Client: How does a nanobody grip a surface that mixes oily aromatic rings with charged glutamates? The target is an SCP domain-containing protein from Nematostella vectensis.

Target: MEDDSFNGVKGRGGQQDNSRYDSIDKKKNKPSSSRATLELFQQQALDAHNYFRAFHGVKNLKWSHDLARGAQAWAEKLARERTLKHSTRERGEDGENLAMFTGKYESAGEEATNMWYEESAYYNFNRPGYQSNTGHFTQVVWKGTKELGLGRAKTPDGRLTFVVGRYRPSGNMLREFDNNVFPQQY

Starting nanobody: QVQLQESGGGLVQAGGSLRLSCAASGRTLIIYALGWFRQAPGTEREFVAAIIWYFGLTYYADSVKGRFTISIDKAKNTVYLQMNSLKPEDTAVYYCAARGPGVKKGEYQYWGQGTQVTVSS

Folding the sequences together gives this model.
């Protein structure tokens, strides 16, 4: 368990905390016009993303239950294996953010989104592009992304919480940062 | 832009309690996080606690966990620090601070004037 680039985890993980360049565009998963009530975790995660997106002048994401199912399955696998590792075939062309932290399972949607967004402090808006340690932030605020789904799981002993976010269309496409990632607007 | 005003400091016996308040005014919509910092004479200012305004997520320095509680009243634009089981080493000037989105955790932009807390043995 060497990936500890997230709050509440000691040390820094490997190269997989930034899956930005694994992203492939579009899966066609069209939104339902009528929405079931989201679980609190799901609603908090969606609201947190959209809170941050508003600072950057980009449209709200909509929840995707199929993204969330995939994210949930992956989070459960990570928690069973105690490993912070990006999916590949399992996510197809969707974007993915990962977080791992001690405790905080109930607030995990907000905690993870906050952790991802805090990377904004390191993004140089005057040099748009992939920048080390900023890829979770750029995915959160990616203008072209329309849909979001998250899952969460804790280890059997309850000590670690894993969160997986899935995004469609994927963000972090090379050469598209200047059209998709904007500075904060007040 | 954002003005912060602390209150509630004073002299208290070891083992006692105090509640600090910090009222925010001005352009408060840009506030992402509020925190408490403290500085004793001859030392560097140190982090005590923070809260993320919108979510209510809280964070504490190890030295105060279990003794201090940060909270907010959004309707009053006020953040509180409840300090219990106070020790002489908690003696310091306590500062309220705020930061906007995209600002590093240790680089708060807006600061109050500070309020003295003195814990006598």
């Amino acid at each position: 368990m060497e990936d500890d680039s997230f709050n509440g985890v000691k040390g820094r993980g490997g190269q997989q905390d930034n899956s930005r360049y694994d992203s492939i565009d579009k899966k066609k998963n069209k939104p339902s016009s009528s929405r079931a009530t989201l679980e609190l975790f799901q609603q908090q995660a969606l609201d947190a993303h959209n809170y941050f997106r508003a600072f950057h002048g980009v449209k709200n994401l909509k929840w995707s239950h199929d993204l969330a199912r995939g994210a949930q399955a992956w989070a459960e696998k990570l928690a069973r294996e105690r490993t912070l590792k990006h999916s590949t075939r399992e996510r197809g062309e969707d974007g993915e953010n990962l977080a791992m932290f001690t405790g905080k399972y109930e607030s995990a949607g907000e905690e993870a989104t906050n952790m991802w967004y805090e990377e904004s402090a390191y993004y140089n808006f005057n040099r748009p592009g992939y920048q080390s340690n900023t890829g979770h932030f750029t995915q959160v605020v990616w203008k072209g992304t329309k849909e979001l789904g998250l899952g969460r799981a804790k280890t059997p002993d309850g000590r670690l919480t894993f969160v997986v976010g899935r995004y469609r269309p994927s963000g972090n496409m090379l050469r598209e940062f200047d059209n998709n990632v904007f500075p904060q607007q007040y | 832009q954002v003005q912060l005003q602390e209150s509630g400091g004073g002299l208290v016996q070891a083992g006692g309690s105090l509640r600090l308040s910090c009222a925010a005014s001005g352009r408060t919509l840009i506030i992402y996080a509020l925190g408490w910092f403290r500085q004793a004479p001859g030392t560097e200012r140190e982090f005590v606690a923070a809260i993320i305004w919108y979510f209510g997520l809280t964070y504490y320095a190890d030295s105060v966990k279990g003794r201090f509680t940060i909270s907010i009243d959004k309707a009053k634009n006020t953040v509180y620090l409840q300090m219990n089981s106070l020790k002489p080493e908690d003696t310091a000037v306590y500062y309220c601070a705020a930061r906007g989105p995209g600002v590093k955790k240790g680089e708060y932009q807006y600061w109050g004037q500070g309020t003295q807390v003195t814990v006598s043995s």

Consultant: Rings need nonpolar cover, while glutamates need polar partners. At the start, binder Phe55 lies against target Ala48, Tyr51, Phe52 and Glu110, and binder Arg99 forms a salt bridge with target Glu118. Numbering runs sequentially along each chain. Every structure and every shift in binding here comes from a computer model, not a measurement.

Client: What happens with T58I in CDR2 and G102D in CDR3?

Consultant: The pair comes out far behind in the prediction, with no reliable pose. Binder Thr58 only grazes target Lys104, and binder Gly102 skims target Tyr117, Ser120, Ala121 and Gln184. Aspartate may crowd that spot, but either change could be responsible.

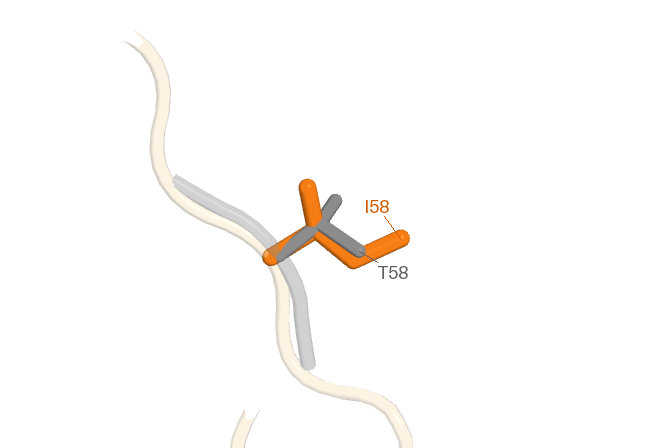
T58I on the earlier pose, with no target residue near enough to draw; close-ups show old side chains gray, new ones orange and target residues blue. Throughout, dashed lines are the polar contacts of just the one model drawn; the text goes by what most predictions agree on, which may be fewer bonds.

Client: And Y32A in CDR1 with L57G in CDR2?

Consultant: This falls far behind, and the model cannot place it confidently. Binder Tyr32 touches target Phe52 and hydrogen-bonds to Asn114 and Glu118, while binder Leu57 rests on target Glu110, Glu111 and Asn114. Trimming both probably removes too much contact.

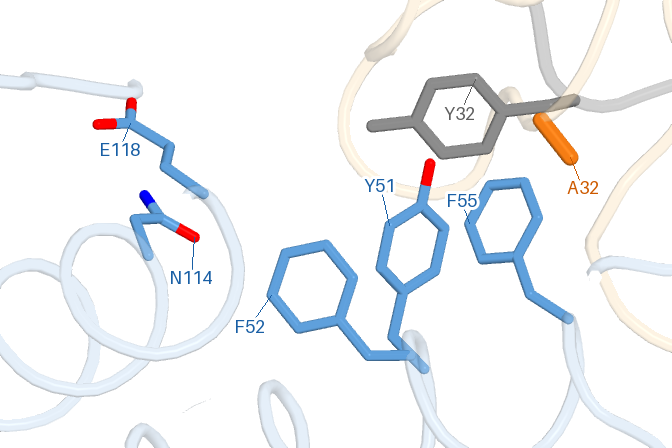
Y32A beside target Tyr51, Phe52, Phe55, Asn114 and Glu118.

Client: How about I30R and Y32H, both in CDR1?

Consultant: They come out far ahead in the prediction and become the baseline. Binder His32 keeps the contact with target Phe52 and both hydrogen bonds, though it stops packing against Glu118. Binder Arg30 has no stable partner, whereas Ile30 touched target Tyr186.

The pose moves, giving binder Thr58 a backbone hydrogen bond to target Lys104 and settling binder Tyr59 against target Glu111, while binder Leu57 and Pro101 lose some contacts. The smaller ring may seat better, but neither change is tested alone.

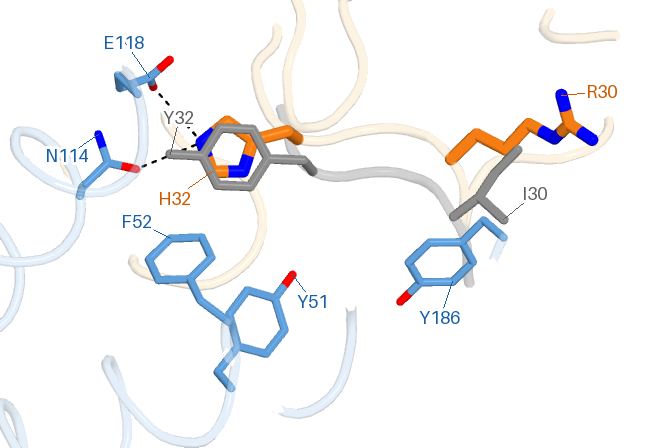
Y32H and I30R with target Tyr51, Phe52, Asn114, Glu118 and Tyr186.

Client: What do K104P and K105R do in CDR3?

Consultant: They put the design behind the baseline. In a shifted pose, binder Arg105 forms a salt bridge with target Glu118, where lysine simply packed. Binder Pro104, however, touches only target Ala121, while lysine also reached Tyr122. That loss, or proline's rigidity, may outweigh the new charge pair.

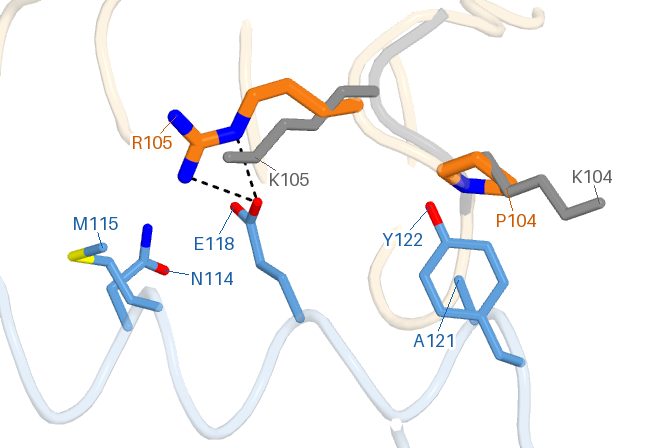
K105R and K104P near target Asn114, Glu118, Ala121 and Tyr122.

Client: Suppose we make L57Y in CDR2 and G102W in CDR3?

Consultant: The prediction puts that far behind, without a dependable pose. Binder Leu57 already fits against target Glu110 and Asn114, and binder Gly102 lies near the target surface, so large rings may lack room.

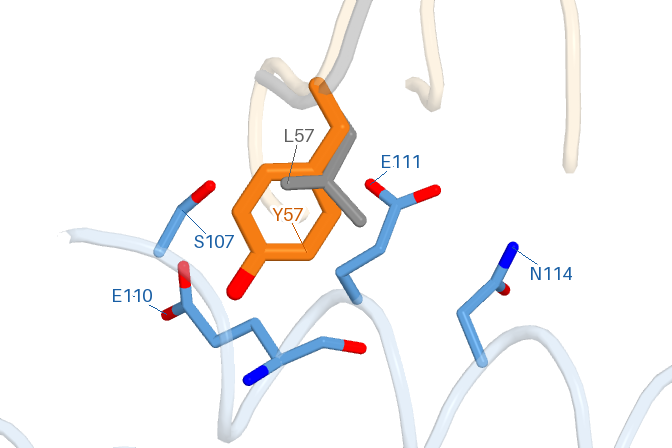
L57Y on the earlier pose, with target Ser107, Glu110, Glu111 and Asn114.

Client: What about Y54T and Y59N in CDR2?

Consultant: That variant comes out behind. As the pose shifts, binder Thr54 keeps the old contact with target Tyr51 and adds a hydrogen bond. Binder Asn59 loses tyrosine's packing and hydrogen bond with target Glu111, plausibly because it is too short.

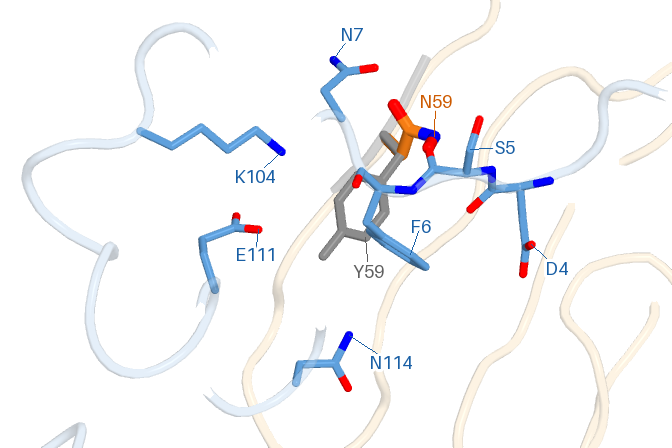
Y59N near target Lys104, Glu111 and Asn114.

Client: And H32D in CDR1 with Y54I in CDR2?

Consultant: The design drops far behind, and its placement is uncertain. The changes remove the binder rings that meet target Phe52 and Tyr51. Aspartate also brings negative charge to where histidine bonded with target Glu118, so repulsion may contribute.

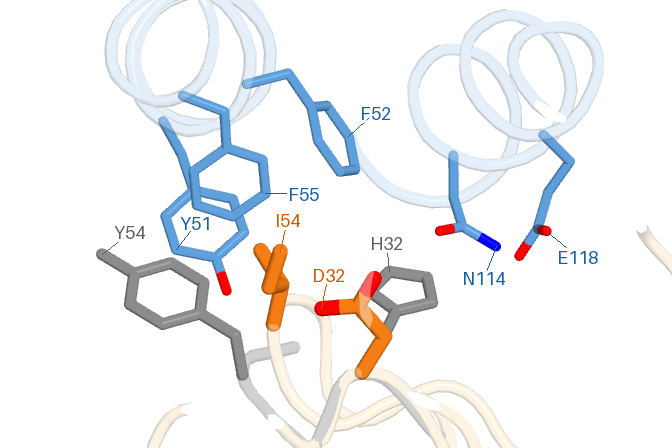
H32D and Y54I on the earlier pose, with target Tyr51, Phe52, Asn114 and Glu118.

Client: How do F55H in CDR2 and G102M in CDR3 fare?

Consultant: They trail far behind, with no trustworthy pose. Binder Phe55 covers the largely nonpolar patch of target Ala48, Tyr51 and Phe52, which may suit polar histidine poorly. Methionine also adds bulk where the binder had glycine.

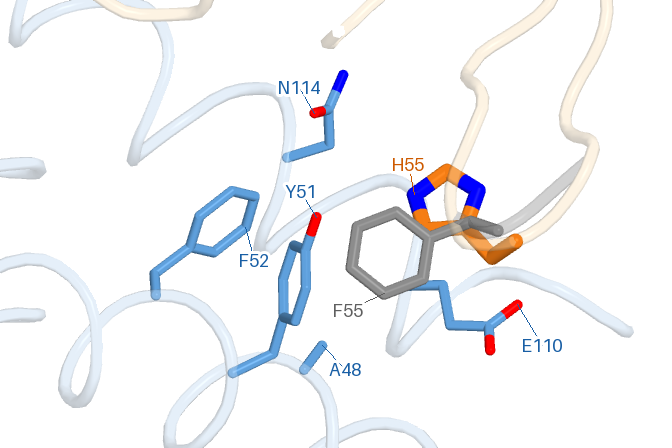
F55H on the earlier pose, with target Ala48, Tyr51, Phe52 and Glu110.

Client: What about L29D in CDR1 and G106S in CDR3?

Consultant: These come out ahead in the prediction and join the baseline. Neither old residue had a lasting target contact. Now binder Asp29 brushes target Tyr186 and binder Ser106 brushes target Met1, touches too light to explain the gain.

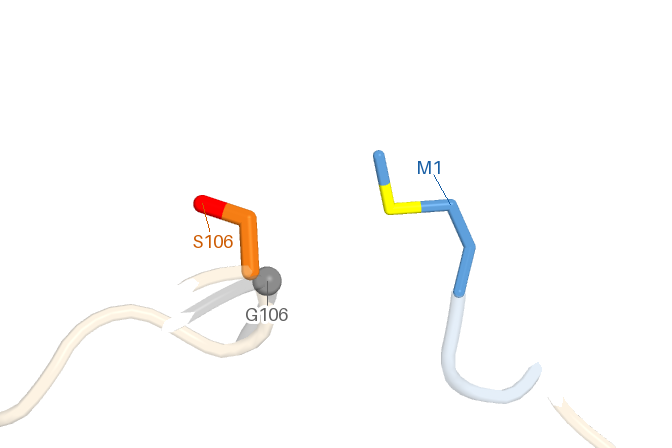
G106S beside target Met1.

Client: And F55A in CDR2 with P101A in CDR3?

Consultant: That pair lands far behind. Binder Ala55 gives up the aromatic patch and merely grazes target Glu110. Binder Ala101 touches target Phe55 as proline did, and adds a backbone hydrogen bond to Tyr186. The pose shifts, breaking contacts the baseline now has: binder framework Phe47 with target Met1 and Glu2, and binder Arg99's salt bridge to Glu2. The missing ring seems the likelier cause.

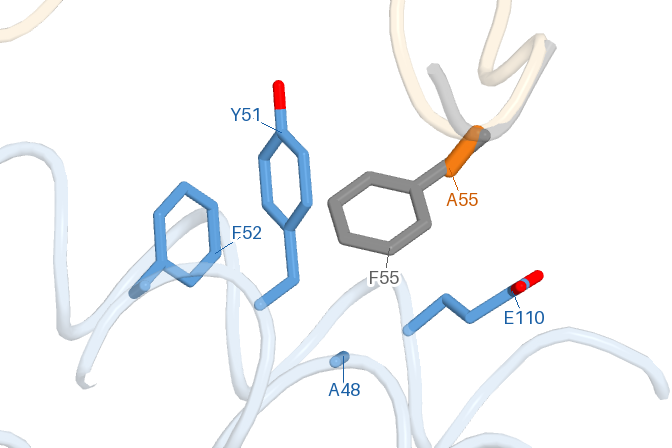
F55A with target Ala48, Tyr51, Phe52 and Glu110.

Client: What follows from G102Y and K105L in CDR3?

Consultant: The prediction leaves them far behind. Binder Tyr102 reaches target His56 and Gln184, hydrogen-bonding to the latter's backbone. But binder Leu105 keeps only target Glu118, where lysine also met Glu2, and in the altered pose binder Phe47 leaves target Met1 and Glu2. The new contacts apparently cannot offset the displacement or the lost charge.

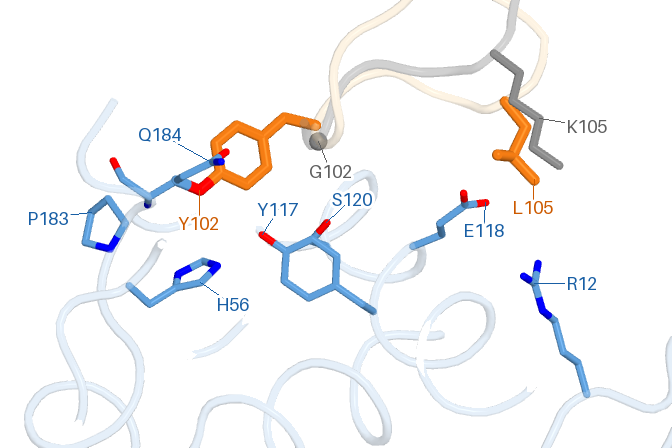
G102Y and K105L near target His56, Tyr117, Glu118 and Gln184.

Client: How about H32N in CDR1 and S106D in CDR3?

Consultant: Together they finish far behind. Binder Asn32 only skims target Tyr51 and Phe52, lacking histidine's hydrogen bonds to Asn114 and Glu118. Binder Asp106 loses serine's light touch on target Met1, and binder Phe47, Arg99 and Tyr108 lose contacts with target Glu2, perhaps through charge repulsion.

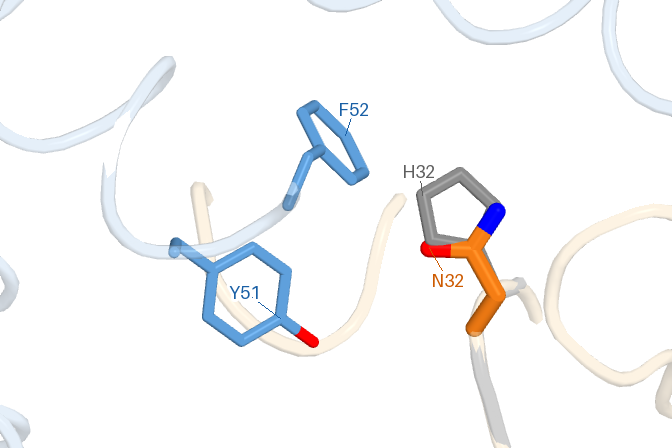
H32N, with the old binder laid onto the new pose, beside target Tyr51 and Phe52.

Client: And T58D in CDR2 with K104F in CDR3?

Consultant: This round comes out far behind, with no convincing pose. Binder Thr58 bonds to target Lys104 through its backbone, so aspartate's effect is unclear. Binder Lys104 lies along target Ala121 and Tyr122, where a rigid ring may fit less well than a flexible chain.

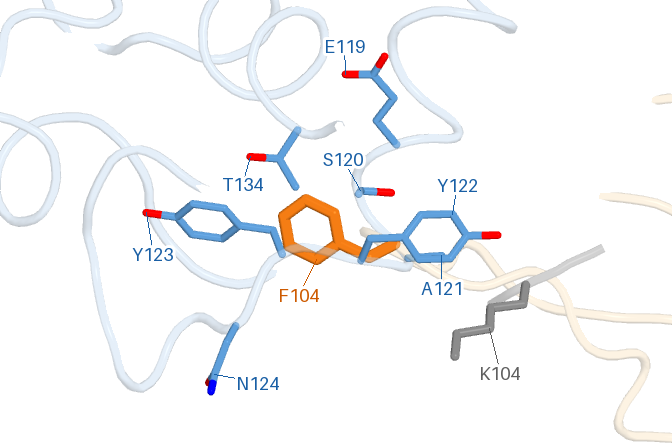
K104F on the earlier pose, near target Ser120, Ala121 and Tyr122.

Client: What about I52W in CDR2 and K105Y in CDR3?

Consultant: They fall far behind the baseline. Binder Trp52 touches target Asn114 as isoleucine did, but the pose shifts and binder Leu57, Thr58 and Tyr59 each lose a contact, suggesting crowding. Binder Tyr105 loses target Glu2 and scarcely reaches Glu118.

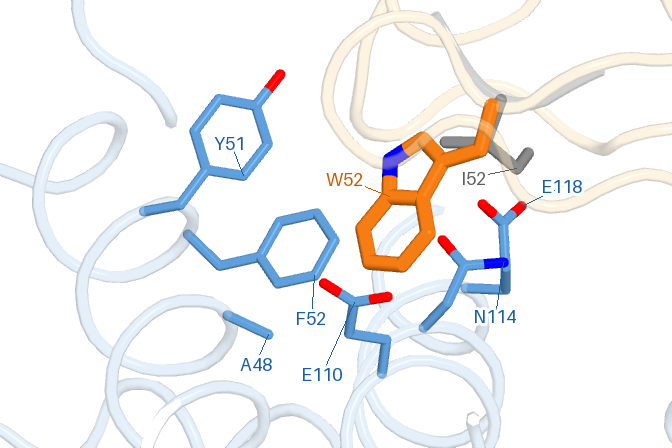
I52W with target Tyr51, Phe52, Glu110, Asn114 and Glu118.

Client: And A50G with F55Y, both in CDR2?

Consultant: That combination is far behind in the prediction. Binder Tyr55 keeps phenylalanine's contacts and adds a hydrogen bond to the backbone of target Ala48. Yet binder Gly50 loses alanine's contact with target Glu2, and the shifted pose breaks binder Arg99's salt bridge there. Either the added hydroxyl or the missing methyl could be responsible.

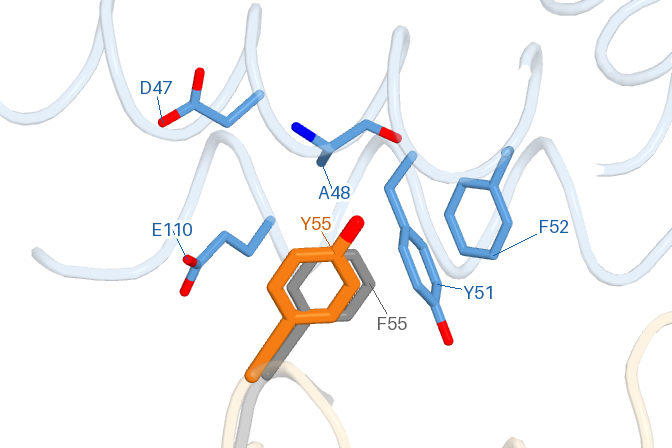
F55Y with target Asp47, Ala48, Tyr51, Phe52 and Glu110.

Client: Which design is best overall?

Consultant: The one carrying L29D, I30R, Y32H and G106S. It comes out far ahead of the start, with a confidently modelled interface in which binder Arg30 now rests on target Tyr186.

Final nanobody: QVQLQESGGGLVQAGGSLRLSCAASGRTDRIHALGWFRQAPGTEREFVAAIIWYFGLTYYADSVKGRFTISIDKAKNTVYLQMNSLKPEDTAVYYCAARGPGVKKSEYQYWGQGTQVTVSS

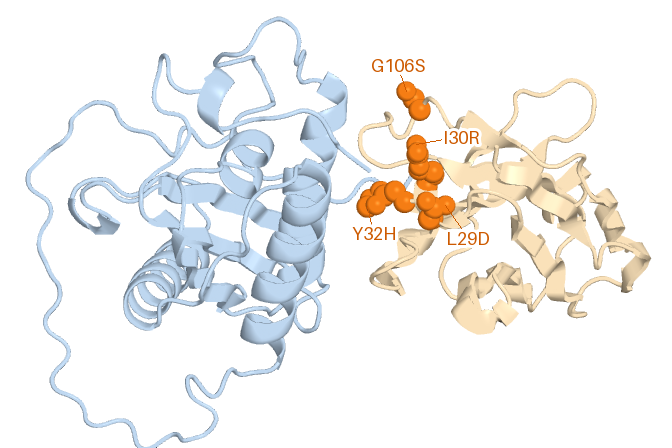
The final complex, target pale blue and binder pale orange, with side chains that differ from the start as orange spheres.

Client: So what does this target want?

Consultant: Changes come in pairs, so individual preferences are inferences. The predictions favor binder Phe55 and Tyr54 on the target's aromatic patch, and a compact polar ring, histidine, at binder position 32 to bond with target Asn114 and Glu118. They favor positive binder Arg99 and Lys105 between target Glu2 and Glu118, with binder Phe47, Ala50 and Tyr108 also meeting Glu2. Binder Tyr59 supplies reach to target Glu111, binder Leu57 moderate bulk against target Glu110 and Asn114, and binder Lys104 a flexible chain along target Ala121 and Tyr122.

They disfavor replacing binder Gly102, enlarging binder Ile52 or Leu57, putting aspartate near the target's glutamates, and gaining one hydrogen bond at the cost of several existing contacts.